# A helical minibinder against a Sphingomonas DUF6950 protein

A leucine near the N terminus marks this site on the target, a DUF6950 domain-containing protein from Sphingomonas. It projects from a helix toward the second and third helices of an 86-residue minibinder and the loop between them. All structures and binding changes here are computed predictions for each variant, not measurements.

Target sequence: MVMHVLERRKIATEATMARFVGKEFRWGSADCAKLAAFHLRQLGVKVGIAKAGKWTTALGAKAALKRMGVKSLSELADKHLAEIAPAAALPGDIMIMPGDNDFEGLAIVLGNGAVLGWHEEAEGCAVLRITYEQTRAWRAIV

Starting binder sequence: MSESEKNKIKIELEKIIKDNISDEEVIERFIKLLKNIVEEFSFESPEELVSAFKAQVSIMKKTGFVDPDDLLEALDKEIEKVKEKQ

Structure prediction before any mutation:
């Protein structure tokens, strides 16, 4: 029997958590672009990661997004996924909020107001409670 | 799945949630999760729907903000129950 898409989303979300939980934020290895690209790959969404190359700084990360054909993580999501209301997001969906220096805070939705991502007051990538103010969300796969 | 079948299993799952979760706010969150799943996704059978719902509850357990162990056990029993009716 072919696995239901919601079971595939569980597997992808668990793999993303296993890969990133506890990882200190580091440009080019454990950052929002890497989190998004890994998670989308686990869902079978091709995002042109080979074109991103390497980066070690915020400016390098911006250049990597440009090599992927986008200016931002929101544009990457727009290119591959359908936008949804943040309140409609389900586990495995993607949520993006404003960040520092033209970079967006990206998180993976876990449900019950929880997300996986980085925040200054958390040590490494963590499970965080958030509000939906000034956020955008995308349906991963249907 | 017919709309009648889908509605029947949705009502049954709502009862299972209420029977196995005591915190009213947590009950509401799982009922909303179920509603969103039923509205946004399609299923070929009641078994597939219950299994898919269980998968999402399992993710929410990993947050540490809910304790759905009794619910997960009840969902396993419901999966076996609906398999016997096929």
């Amino acid at each position: 029997m072919v696995m239901h898409v919601l079971e595939r989303r569980k597997i992808a979300t668990e793999a993303t958590m296993a890969r990133f939980v506890g990882k200190e934020f580091r440009w080019g290895s454990a950052d929002c672009a890497k989190l998004a690209a890994f998670h989308l790959r686990q869902l079978g969404v091709k995002v042109g990661i080979a074109k991103a190359g390497k980066w070690t700084t915020a400016l390098g990360a911006k250049a990597a997004l440009k090599r992927m054909g986008v200016k931002s993580l929101s544009e990457l999501a727009d290119k591959h996924l359908a936008e949804i209301a943040p309140a409609a997001a389900l586990p495995g969906d993607i949520m993006i909020m404003p960040g520092d220096n033209d970079f967006e805070g990206l998180a993976i939705v876990l449900g019950n107001g929880a997300v996986l991502g980085w925040h200054e007051e958390a040590e490494g990538c963590a499970v965080l409670r958030i509000t939906y103010e000034q956020t955008r969300a995308w349906r991963a796969i249907v | 799945m017919s709309e009648s079948e889908k509605n029947k299993i949705k009502i049954e799952l709502e009862k299972i949630i209420k029977d196995n979760i005591s915190d009213e706010e947590v009950i509401e969150r799982f009922i909303k999760l179920l509603k969103n799943i039923v509205e946004e996704f399609s299923f070929e059978s009641p078994e597939e729907l219950v299994s898919a719902f269980k998968a999402q509850v399992s993710i929410m357990k990993k947050t540490g903000f809910v304790d759905p162990d009794d619910l997960l056990e009840a969902l396993d029993k419901e999966i076996e129950k609906v398999k016997e009716k096929q």

That leucine, target L6, touches binder I37, F41, F43, A52 and Q56. Farther along, binder I59, T63 and F65 cover a patch running from target P91 to V127. Replacements always refer to the binder. Each variant is built on and compared with the reference, the best design so far, which is initially the starting sequence.

## The end of helix 3 and the interhelical loop

T63V/F65I is predicted to be neutral, and the reference stays. Valine at 63 keeps target L110 and reaches M17 but gives up A114 and V127. Isoleucine at 65 retains only target A114, losing the ring's contacts with V127 and R129. This edge of the interface appears to tolerate lighter packing.

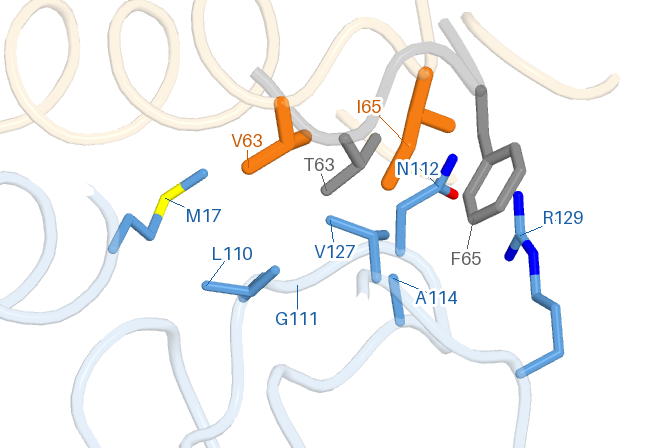
F65I and T63V near target M17, L110, A114, V127 and R129, with old side chains in gray, new ones in orange and target residues in blue. Throughout, dashed lines are the polar contacts of just the one model drawn; only those that persist from model to model count as bonds in the text.

With F41Y/A55E/Q56M, predicted affinity decreases sharply. Tyrosine at 41 hydrogen-bonds to target R9 and the I141 backbone but leaves V142. Glutamate at 55 forms a salt bridge with target K10 while approaching the like charge of E7, and methionine at 56 cannot keep the hydrogen bond to the target L6 backbone. The new polar contacts may not repay the cost of shedding water, although no replacement is isolated.

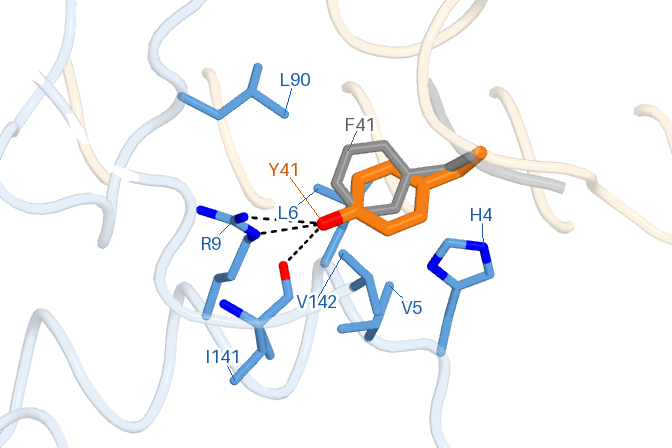
F41Y among target V5, L6, R9, L90, I141 and V142.

S4K/N36I/F65A is predicted to be beneficial and becomes the reference. Isoleucine at binder position 36 adds target A88 to the existing L90 contact, a sensible pairing of nonpolar surfaces. Alanine at 65 only grazes target N112 and R129, so the former ring seems dispensable. Binder position 4 makes no lasting contact before or after. Better packing at 36 is a plausible explanation, but the three replacements share the credit.

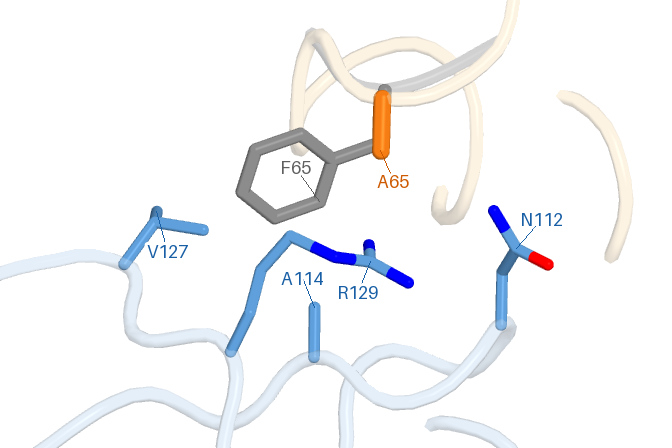
F65A beside target N112, A114, V127 and R129.

## The surface around target H4 and L6

F43M/E48R is predicted to be deleterious. Methionine at 43 still touches target H4 but loses L6, which the phenylalanine ring covered. Arginine at 48 keeps the H4 contact and adds a hydrogen bond to the target V2 backbone. Reversing the charge at 48, thinning the cover over L6, or both could account for the decline.

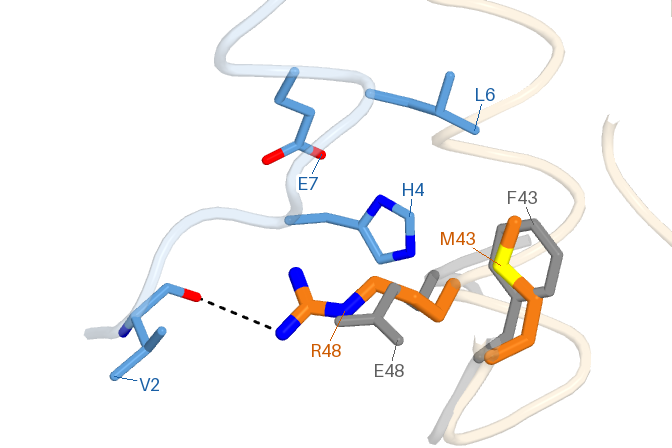
F43M and E48R near target V2, H4, L6 and E7.

Predicted affinity falls steeply for L33F/F41L/F43R. The model finds no reliable placement for this binder, so its new contacts cannot be read. In the reference, binder F41 lies against target H4, V5, L6, R9, L90 and V142, with F43 alongside on H4 and L6. Removing both rings and introducing a charge probably disrupts this cluster, while the larger residue at 33 may crowd target L90 and P91.

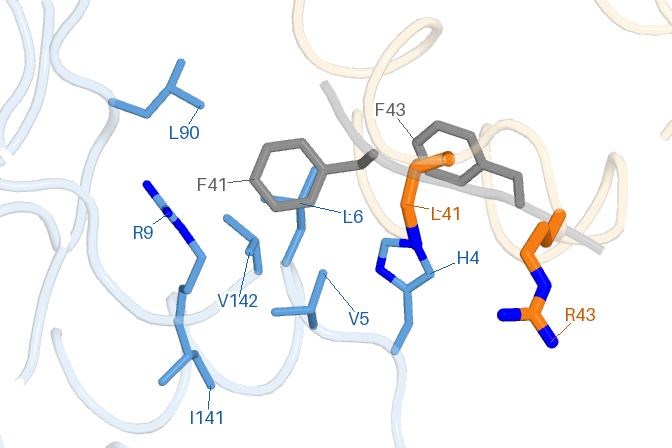
F41L and F43R with target H4, V5, L6, R9, L90 and V142.

F43T/E48N is also predicted to be strongly deleterious, again with an uncertain binding geometry. Both original residues rest on target H4. Threonine is much shorter and more polar than phenylalanine and is unlikely to span H4 and L6, while asparagine shortens position 48 and removes its charge.

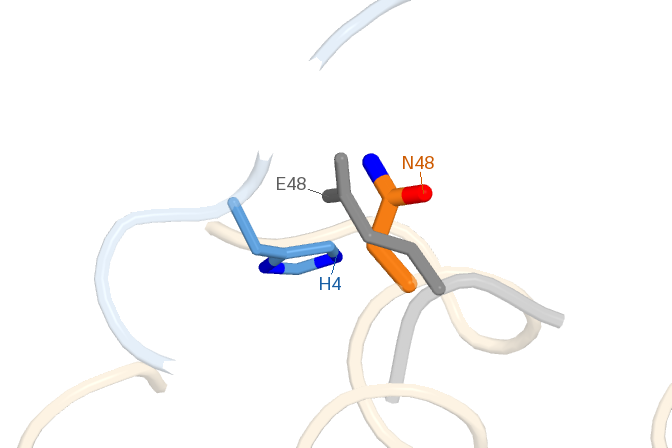
E48N next to target H4.

For F41V/T63L, predicted affinity drops markedly. Valine at 41 touches only target L6, leaving the rest of the ring's former pocket. Leucine at 63 keeps target L110 and V127 but loses A114. The larger loss of packing is at 41, making it the likelier cause.

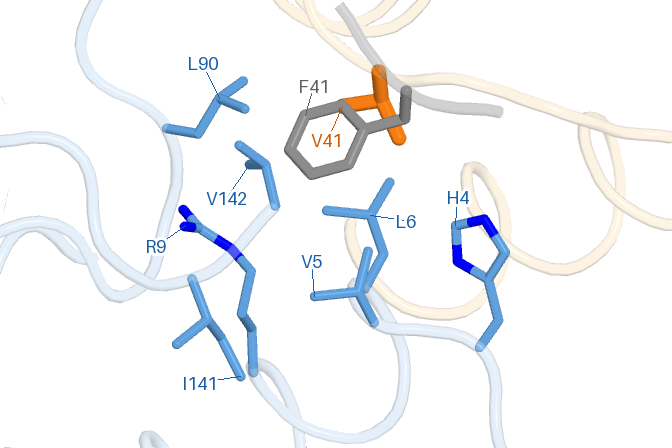
F41V among target H4, V5, L6, R9, L90 and V142.

F43T/I59Y brings a large decrease in predicted affinity and yields no dependable model of the complex. In the reference, binder I59 fits among target K10, T13, P91 and L110, where a long phenolic side chain may be hard to accommodate. However, F43T also appears in an earlier strongly deleterious variant, so the effect of tyrosine remains unresolved.

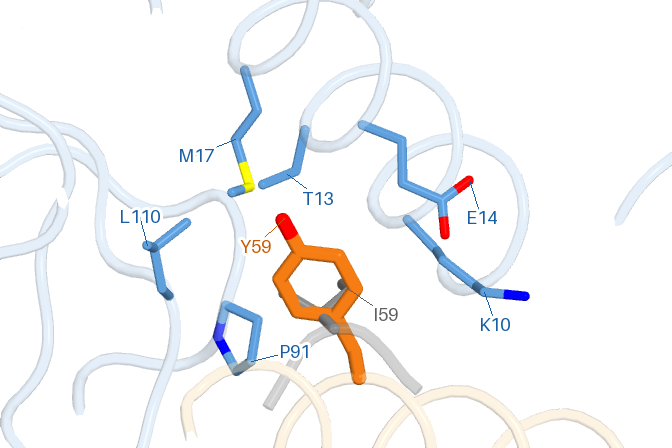
I59Y with target K10, T13, P91 and L110.

The combination F41M/E48D/Q56M is predicted to be highly deleterious. Methionine at 41, though hydrophobic, retains only target L6. The shorter aspartate at 48 hardly reaches target H4, and methionine at 56 reaches P91 but forfeits the hydrogen bond to the L6 backbone. Binder F43 also slips off L6, suggesting that these neighbors depend on one another for their fit.

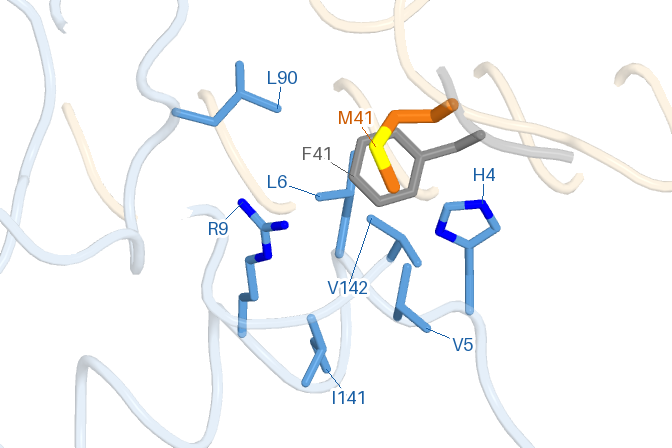
F41M near target V5, L6, R9, L90 and V142.

F41I/K62E/V66L lowers predicted affinity substantially. Isoleucine at 41 holds target L6 and V142 but misses H4, V5, R9 and L90, and the neighboring salt bridge from binder E40 to target R139 disappears. Glutamate at 62 keeps target M17 but leaves E14, as expected of like charges. Leucine at 66 touches target N112 just as valine did.

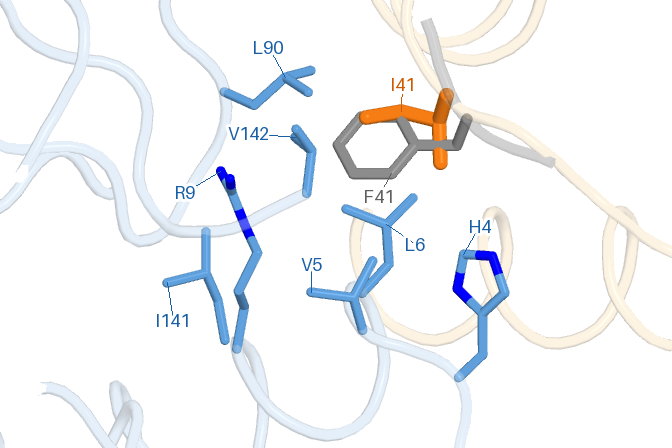
F41I with target V5, L6, R9, L90 and V142.

## The rim and the helical faces

Predicted affinity is essentially unchanged by S42A/K62R, which is not carried forward. Binder position 42 hydrogen-bonds to target H4 through its backbone, so alanine preserves the interaction. Arginine at 62 keeps target M17 and turns the E14 contact into a salt bridge. Such a pair may add little at the rim, where water competes for both charges.

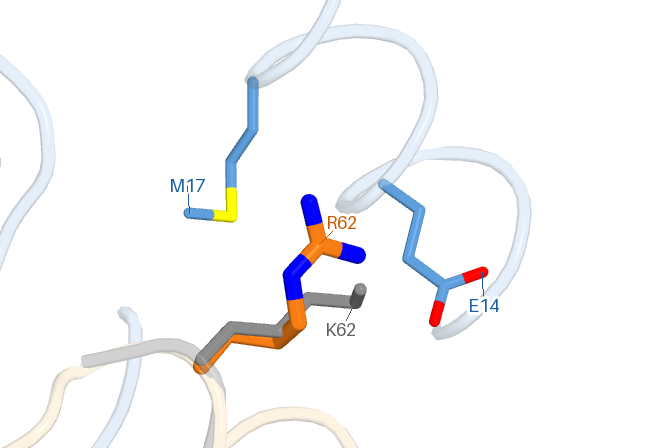
K62R beside target E14 and M17.

L33V/F43M is predicted to be neutral as well, leaving the reference in place. Valine at 33 rests on target L90, which leucine only brushed. Methionine at 43 again keeps target H4 and loses L6, and binder Q56 also loses its packing on L6. F43M is therefore tolerable in this context. Either L33V compensates for it, or E48R caused much of the earlier decline.

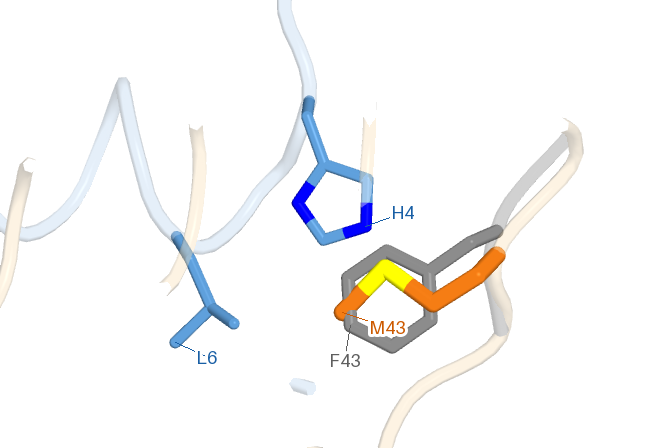
F43M next to target H4 and L6.

With F41I/E48L, the predicted loss of affinity is large. Isoleucine at 41 again reaches only target L6 and V142, while leucine at 48 maintains contact with target H4. The recurrence of this outcome with different partners points toward position 41, although losing the charge at 48 may contribute.

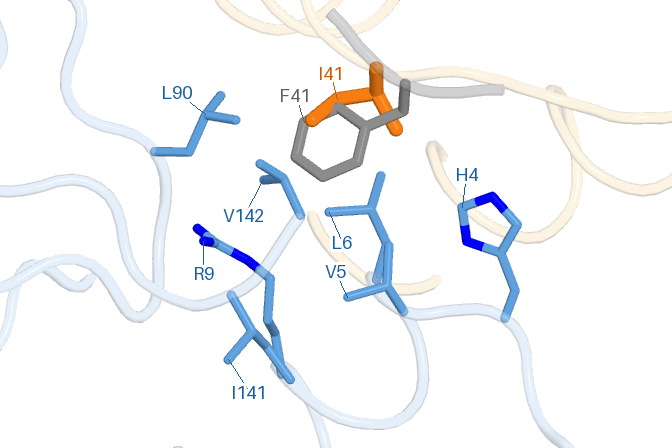
F41I among target H4, V5, L6, R9, L90 and V142.

A52T/A55T is predicted to be strongly deleterious. Threonine at 52 adds target H4 to its L6 contact, and threonine at 55 adds E7 to K10. Meanwhile, binder I59 loses target T13 and binder M60 loses N112. The branched side chains may hold helix 3 away from the target, and threonine also favors a helix less than alanine does.

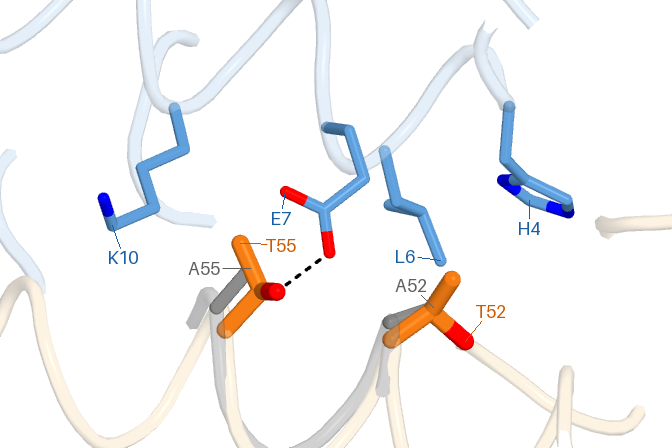
A52T and A55T facing target H4, L6, E7 and K10.

Predicted affinity decreases greatly with E48H/A55Y/T63V. Histidine at 48 still touches target H4, and tyrosine at 55 keeps K10 while gaining a hydrogen bond to E7. Valine at 63 again trades target A114 and V127 for M17. Since T63V was tolerated in an earlier neutral variant, suspicion falls on the bulk at 55 or the change at 48.

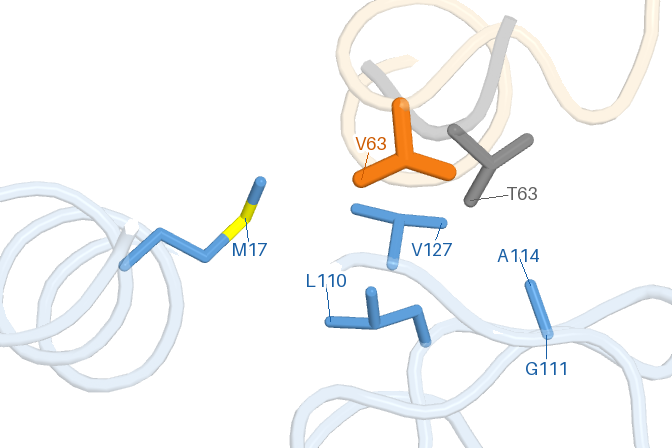
T63V near target M17, L110, A114 and V127.

A52G/M60V is predicted to be beneficial and becomes the reference. Glycine at 52 only skims target L6 and E7, whereas alanine rested on L6. Valine at 60 keeps target G111 but gives up P91 and N112, and binder L33 now settles against P91. Smaller side chains may let the helices seat more comfortably, but the contacts alone do not explain the gain or assign it to either replacement.

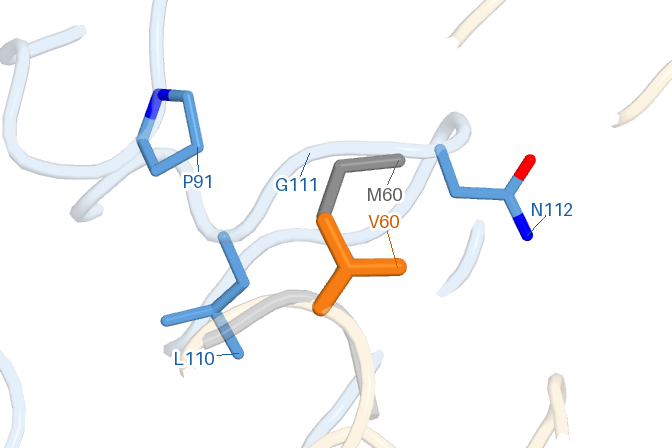
M60V beside target P91, L110, G111 and N112.

L33H/F43I/I59K is predicted to be severely deleterious, and the binder cannot be placed with confidence. In the reference, binder L33 and I59 both touch target P91, with L90 and L110 on either side. Histidine and lysine would bring polarity to this nonpolar patch, with the lysine also close to target K10. Isoleucine at 43 additionally removes the ring over target H4 and L6.

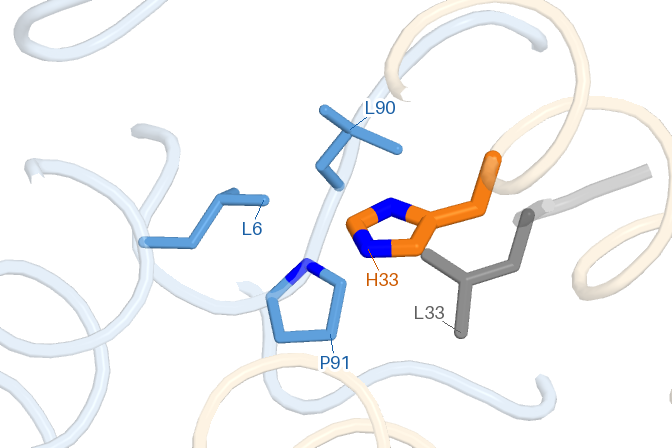
L33H with target L6, L90 and P91, with the variant superimposed on the reference pose.

## The interface as a whole

The best design carries S4K/N36I/A52G/M60V/F65A. Its predicted affinity exceeds that of the starting binder, and its interface is modelled with confidence.

Final binder sequence: MSEKEKNKIKIELEKIIKDNISDEEVIERFIKLLKIIVEEFSFESPEELVSGFKAQVSIVKKTGAVDPDDLLEALDKEIEKVKEKQ

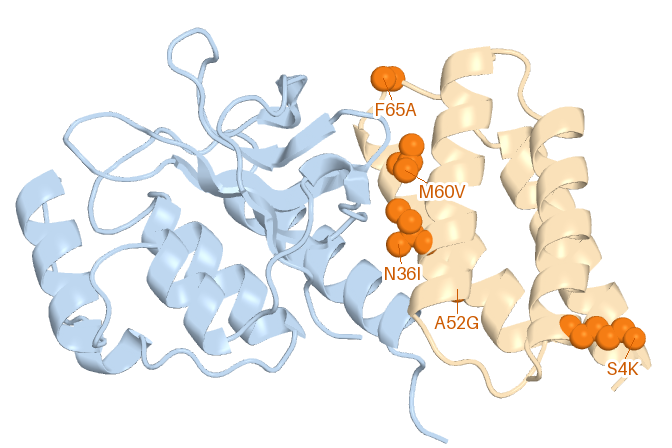
The final complex, with the target in pale blue, the binder in pale orange and side chains that differ from the start as orange spheres.

The predictions favor a hydrophobic cluster around target L6 and L90. Phenylalanine at binder position 41 appears central: every variant with an aliphatic residue, methionine or tyrosine there is strongly deleterious, although each carries other replacements. Phenylalanine also suits position 43, with methionine tolerated in one context. Nonpolar side chains at binder 33, 36, 37 and 59 extend the packing across target A88, L90, P91 and L110.

Among the binder's polar residues, the predictions support keeping Q56 for its hydrogen bond to the target L6 backbone and E48 beside target H4, though neither is tested alone. Binder E40 retains its salt bridge with target R139, and either lysine or arginine suits position 62 near target E14.

Along helix 3 and just beyond it, the favored side chains are compact: glycine at 52, alanine at 55, valine at 60, threonine at 63 and alanine at 65. The predictions argue against bulk at 52 and 55, against charged or bulky replacements at 43 and 59, and against trading the fit around target L6 for extra hydrogen bonds or salt bridges.